Editing a Minibinder Against a DUF1311 Protein

The target is a DUF1311 domain-containing protein from Alphaproteobacteria, and the sequence used here may be just one domain of it. The site is a mostly helical surface with adjoining loops, where hydrophobic side chains lie among polar and charged ones.

Target sequence: MPARLTLSLAFAALIGCSAAEAASFNCAKASAPDEYAICANPSLSNMDTEMATLFRVRMQIPMLMGAKGAAQDEQRAWLQQRTACGASVACLGAAYQRRIEQLNGTISGAMQDYCEKLGICG

Starting binder: SAEQIKELKKELERFYKALDRKLKKVKKENKKQPTEKNAERRAELIELMKDVKKPINLIEELEKQLQ

In silico complex, binder last:
């Protein structure tokens, strides 16, 4: 016995994976200078998790689904900008901060536009 | 930042609550006058609320990761 003991160990291992897996890439497979710097810096890793989550939110907002291809192109272009920072923590931090602000603005703007169209703002 | 994420979550939650209020009104109208139009309005609001709930859940997961 007991299967409960083995399941507990498996669940503990799965819980521990969140810190090792930045949301936009797997830190165990990091292979570029920016990726190494992000994985080594908890502040940058948190910004990557925030950015990737906001991008998923942006892609799930019903009012924005018609622009999905453009949003994917924007994300790809931003990732190239992040790559160009190399291992510079200052450059990476600024790139994440700007992208996070952009995604927040896009989502908030869409929510405001849609609540106005439906007459349900407020 | 964590403050910006918190404010975005509040905005989505306000929108979700406003949709719920509209759905309650449409449900009453559909019960009084069960037309195809009213049934479609009800179904559309239910689907939209599901689609808004998904982003809210993602942000809640993010908040746990960033605490």
């Amino acid at each position: 016995m007991p299967a409960r003991l083995t399941l507990s160990l498996a669940f503990a291992a799965l819980i521990g994976c969140s810190a090792a897996e930045a949301a936009s890439f797997n830190c165990a497979k990091a292979s570029a200078p920016d990726e190494y710097a992000i994985c080594a810096n908890p502040s940058l890793s948190n910004m990557d998790t925030e950015m990737a989550t906001l991008f998923r939110v942006r892609m799930q907002i019903p009012m924005l689904m018609g622009a999905k291809g453009a949003a994917q192109d924007e994300q790809r272009a931003w990732l190239q900008q992040r790559t160009a920072c190399g291992a510079s923590v200052a450059c990476l931090g600024a790139a994440y901060q700007r992208r996070i602000e952009q995604l927040n603005g896009t989502i908030s703007g869409a929510m405001q536009d849609y609540c106005e169209k439906l007459g349900i703002c407020g | 930042s964590a403050e910006q994420i918190k404010e975005l979550k509040k905005e989505l939650e306000r929108f979700y609550k406003a949709l719920d209020r509209k759905l309650k009104k449409v449900k009453k109208e559909n019960k009084k006058q069960p037309t195809e139009k009213n049934a479609e309005r009800r179904a559309e609001l239910i689907e939209l609320m599901k689609d808004v709930k998904k982003p809210i859940n993602l942000i809640e997961e993010l908040e746990k990761q960033l605490q």

The binder has 67 residues and meets the target with two helices. Each mutant is made from the template, meaning the best design so far, and compared with it. All structures and outcomes here are computed, with the predicted interface as the basis for judgment, and none is measured.

Q: On the binder's first helix, L12 rests against target M111, and F15 against target M111, Y114, C115 and I120. Is predicted binding lost with L12I/F15Y?

A: Yes, predicted binding declines, and the template stays. I12 still meets M111, while Y15 gives up I120 and picks up target M63. The added hydroxyl may sit poorly in this greasy patch, though the two edits aren't tested separately.

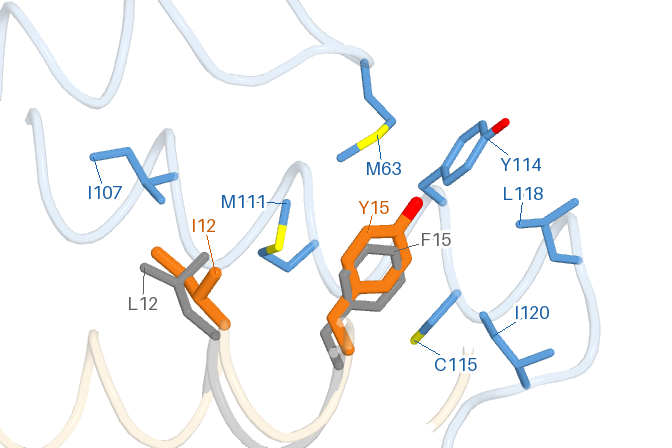
F15Y and L12I near target M111, Y114 and I120, with old side chains in gray, new ones in orange and target residues in blue. Here and below, any dashes link polar atoms that lie close in one sampled model; a bond that most other predictions lack is treated as absent in the text.

Q: Further along that helix, binder L19 touches target I120. Does L12F/F15G/L19Y, which also replaces the residues facing target M111 and Y114, compromise predicted recognition?

A: Yes, severely, and no reliable bound structure emerges. Glycine removes the ring at 15 and tends to destabilize helices, while the larger neighbors may crowd the interface. Any of these could contribute.

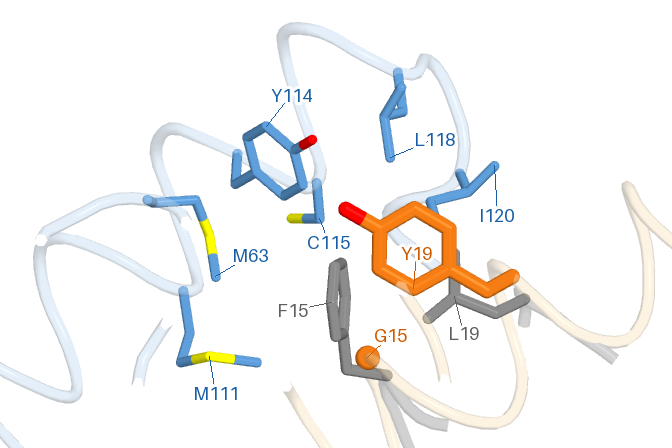
F15G and L19Y laid onto the template's pose, near target M111, Y114 and I120.

Q: Binder L12 touches target M111. On the second helix, L48 lies against target P62 and Y114, and L58 against target R56 and V57. What's the call on L12Y/L48W/L58Y: keep, cut, or indifferent?

A: Cut; predicted binding is much worse, and the binder's placement becomes uncertain. Swapping all these leucines for aromatics may add more bulk than the surfaces can accommodate.

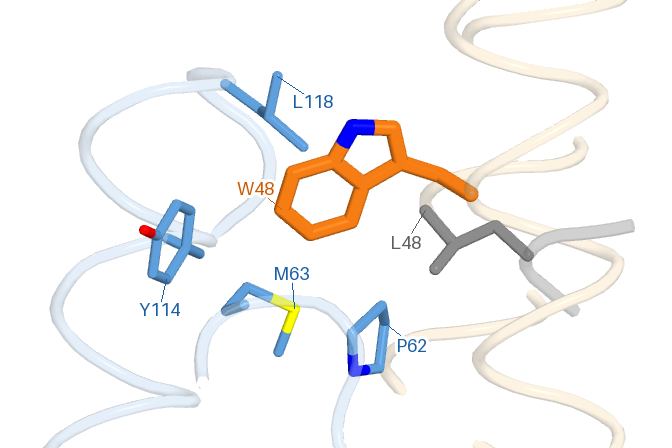
L48W beside target P62, M63, Y114 and L118.

Q: Binder L19 contacts target I120, and binder D51 sits against target P62. Is predicted binding lost with L19W/D51E?

A: Yes, it falls sharply, leaving no dependable model of the complex. D51E keeps the charge and adds only a methylene, so the bulky tryptophan is the likelier cause, but that is an inference.

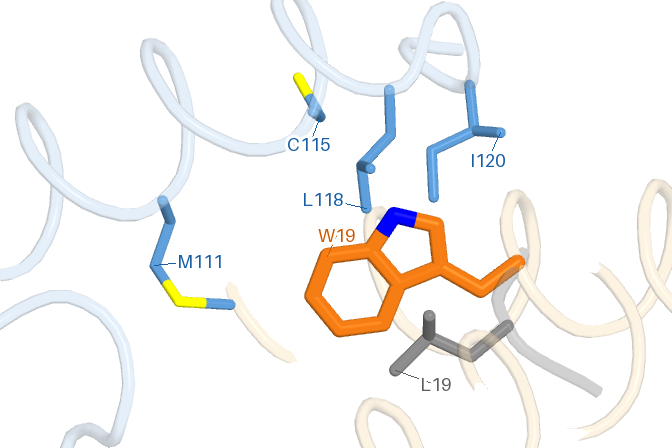
L19W beside target M111, C115, L118 and I120.

Q: Binder F15 and L19 cover the target patch around Y114 and I120, while L58 meets target R56 and V57. Does F15L/L19R/L58F compromise predicted recognition?

A: Yes, heavily, and the binder finds no convincing position. A smaller side chain at 15 and a charge at 19 plausibly weaken the same hydrophobic cluster. The part played by L58F is unknown.

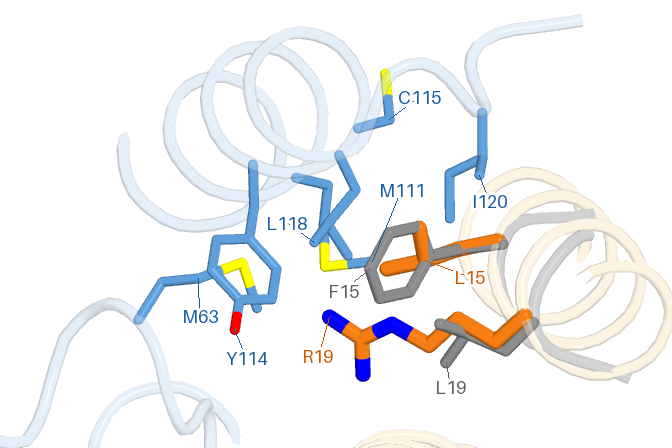
F15L and L19R laid onto the template's pose, near target M111, Y114 and I120.

Q: In the binder's second helix, P55 and I59 both lean on target V57. Keep, cut, or indifferent on P55M/I59V?

A: Keep; predicted binding improves greatly, and this mutant becomes the template. M55 holds V57 and extends to target Q60 and I61, while V59 only grazes V57. Binder L45 gains target L118, though binder I5, L8 and F15 lose target L54, I107 and C115, respectively. Methionine probably helps through its long nonpolar reach and by restoring the backbone NH that proline lacks, but the credit belongs to the pair.

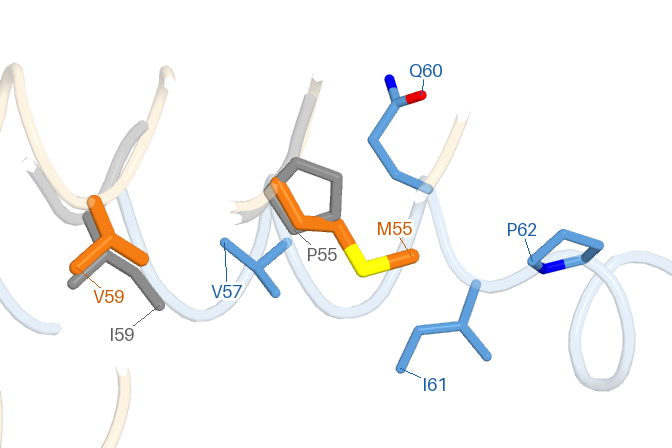
P55M and I59V beside target V57, Q60, I61 and P62.

Q: Binder A18, on the first helix, touches target I120. Is predicted binding lost with A18K?

A: No, it's predicted to be preserved, with no clear gain, so the template keeps alanine. K18 still touches I120. Lysine can probably lay its carbon chain against the target and leave its charge in water.

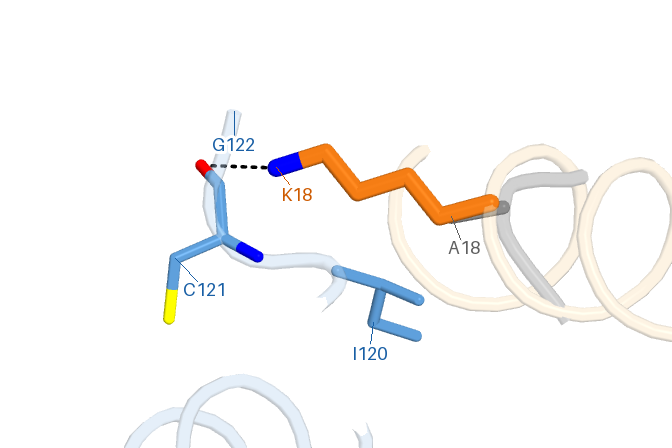
A18K beside target I120, C121 and G122.

Q: Late in the second helix, binder L62 lies across target T49, E50 and T53. Does L62I compromise predicted recognition?

A: Yes, modelled recognition suffers, and the edit is dropped. I62 retains E50 and T53 but loses T49. The two side chains are isomers, so shape is the likely issue: isoleucine may cover less of this fairly polar surface while offering no hydrogen bond in return.

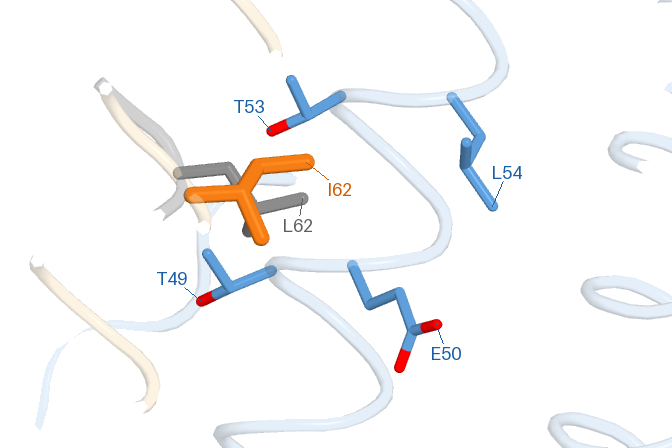
L62I beside target T49, E50, T53 and L54.

Q: Binder Q4 only brushes target E50, I100 and N104. Binder F15 contacts target M111, Y114 and I120, and A18 also meets I120. What's the call on Q4M/F15D/A18S?

A: Cut; predicted binding worsens drastically, with no trustworthy complex to inspect. Aspartate at 15 is the leading suspect, since burying a charge among hydrophobic groups is costly, although the other edits may contribute.

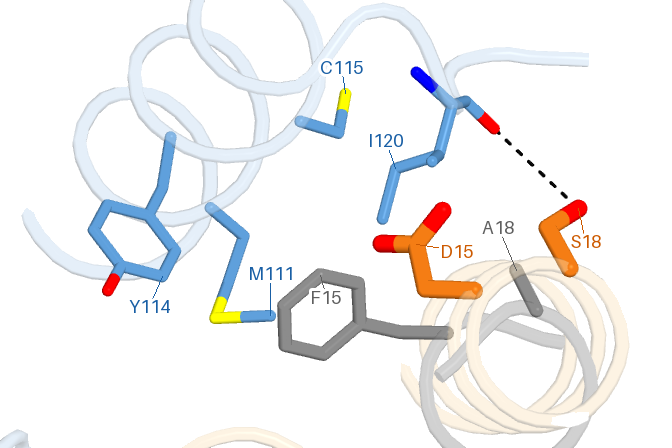
F15D and A18S beside target M111, Y114, C115 and I120.

Q: At the binder's N-terminus, S1 makes a backbone hydrogen bond to target E50, while L19 touches target I120. Is predicted binding lost with S1M/L19D?

A: Yes, it drops steeply, and the bound arrangement is unresolved. Methionine could in principle make the same backbone bond, so suspicion falls on the carboxylate placed next to the nonpolar I120.

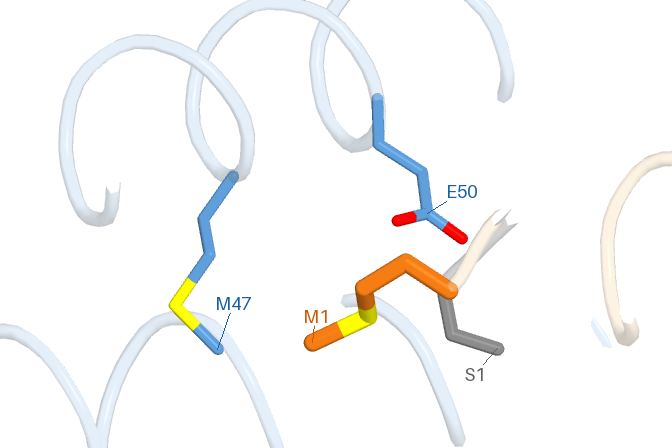
S1M beside target M47 and E50.

Q: Binder F15 spreads its ring over target M111, Y114 and I120. Does F15A alone compromise predicted recognition?

A: Yes, profoundly; this single edit leaves the binder without a credible placement. Alanine suits helices and carries no charge, so the missing ring is the likely cause. Losing it could also account for the earlier results with glycine, leucine and aspartate here.

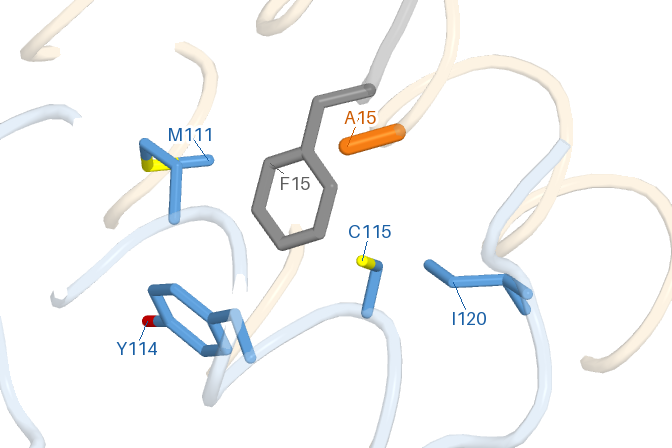
F15A beside target M111, Y114, C115 and I120.

Q: Binder D51, on the second helix, rests against P62 in a target loop. Keep, cut, or indifferent on D51R?

A: Keep; predicted binding improves, and R51 joins the template. It maintains the P62 contact and adds a hydrogen bond to target Q60. Arginine's length and hydrogen bond donors seem to suit this spot better than a short acid does.

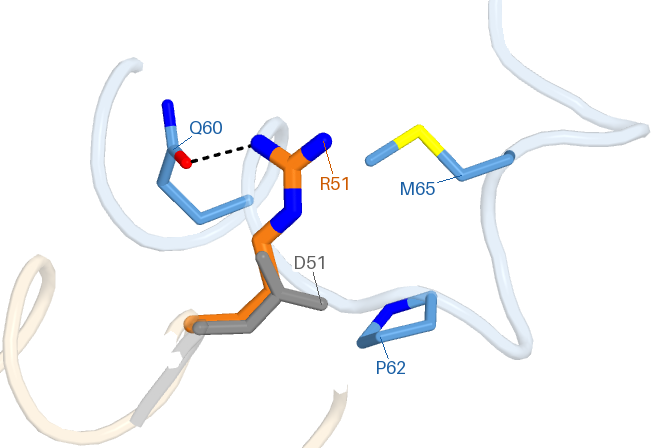
D51R beside target Q60, P62 and M65.

Q: Binder K22 hydrogen bonds to the backbone of target L118 and touches I120. Binder R51 bonds to target Q60 and touches P62. Is predicted binding lost with K22L/R51E?

A: Yes, predicted binding weakens, so both basic residues stay. L22 makes nonpolar contact with L118 and I120, and E51 keeps P62, but both hydrogen bonds disappear. Neither new side chain is a donor, which probably explains the decline, though their shares can't be separated.

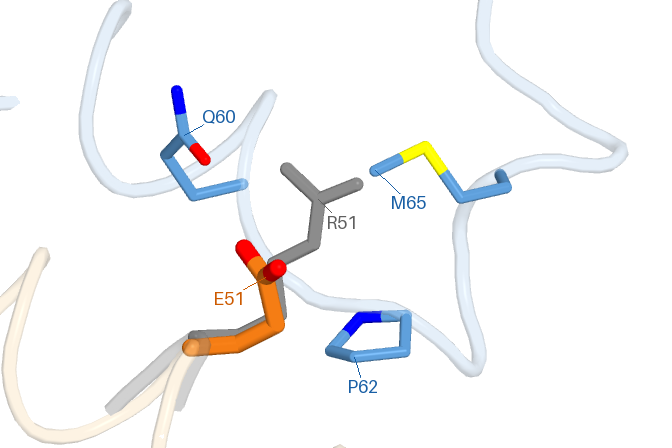
R51E beside target Q60, P62 and M65.

Q: Along the second helix, binder L48 meets target P62 and Y114, L58 meets target R56 and V57, and V59 skims V57. Does L48F/L58W/V59Y compromise predicted recognition?

A: Yes, it is poorer in the model, and the template stands. F48 keeps the same partners, W58 adds target Q60, Y59 reaches target L54 and V57, and binder F15 regains target C115. However, binder S1 and I5 lose target E50, and binder L45 loses target L118. The large rings may shift the binder, trading away contacts elsewhere.

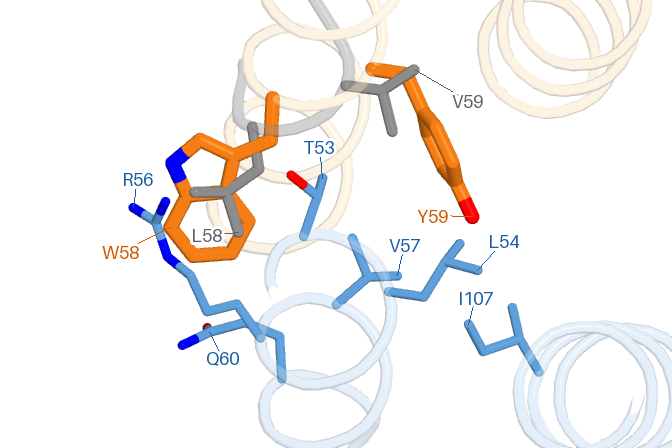
L58W and V59Y beside target L54, R56, V57 and Q60.

Q: Binder I5 touches target E50, L58 touches target R56 and V57, and L62 covers target T49, E50 and T53. What's the call on I5W/L58F/L62H?

A: Cut; predicted binding worsens despite several new contacts. W5 adds target T53 and L54, F58 and binder R51 press against target Q60, and H62 hydrogen bonds to T53. Meanwhile, binder S1 loses its bond to E50, and binder Q65 and L66 part from target T49 and N46. Extra bulk may be prying the binder's ends away.

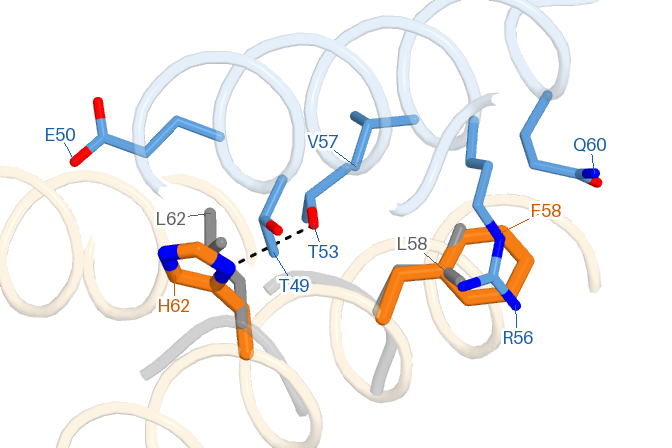
L62H and L58F beside target T49, E50, T53, R56, V57 and Q60.

Q: Binder L12 touches target M111, E44 on the second helix has no consistent partner on the target, and L62 spans target T49, E50 and T53. Is predicted binding lost with L12I/E44F/L62T?

A: No, predicted binding strengthens, and this mutant becomes the template. I12 keeps M111, F44 settles against target Y114, and T62 touches and hydrogen bonds to T53. Binder L8 regains target I107, while binder L48 loses Y114 and Q65 loses T49.

The new aromatic contact and a compact polar partner for T53 are plausible reasons, but no edit is isolated. H62 also bonded to T53 in a weaker mutant, so that bond alone guarantees nothing. Finding L12I tolerated here suggests that F15Y was the trouble in their earlier pairing.

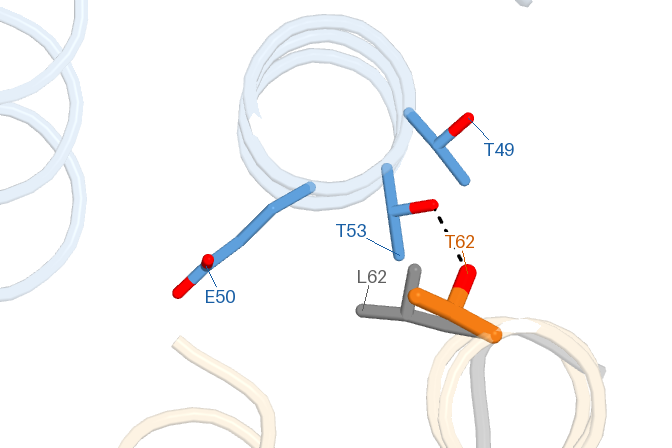
L62T beside target T49, E50 and T53.

The best design overall carries L12I/E44F/D51R/P55M/I59V/L62T. Its interface is modelled with confidence, and its predicted binding is far better than that of the starting binder.

Final sequence: SAEQIKELKKEIERFYKALDRKLKKVKKENKKQPTEKNAERRAFLIELMKRVKKMINLVEETEKQLQ

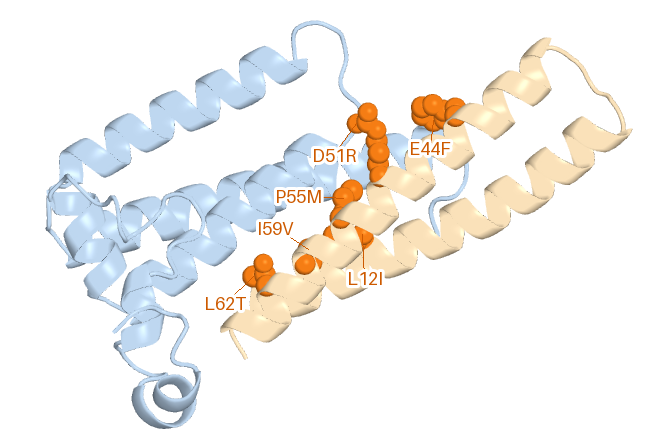
The whole final complex, with the target in pale blue, the binder in pale orange and side chains that differ from the start as orange spheres.

So what does this target want? The predictions favor a hydrophobic anchor on the patch around target M111, Y114, C115 and I120. Phenylalanine at binder position 15 is the clearest requirement, flanked by aliphatic residues at 12 and 19. Every mutant that changes L19 does much worse, though always alongside other edits. Position 18 accepts alanine or lysine.

On the second helix, the predictions favor methionine at 55, tested together with valine at 59, against target V57, Q60 and I61. They also favor phenylalanine at 44 by target Y114 and threonine at 62 by target T53, as part of one combined change. Long hydrogen bond donors appear to suit the target's loops: binder R51 reaches the backbone of Q60 in the final model, and K22 that of L118.

The predictions argue against shrinking F15, placing charges at 15 or 19, using an acid at 51 or isoleucine at 62, and loading the interface with several large rings at once. Extra contacts in one place can come at the cost of others, so each edit has to be judged across the whole interface.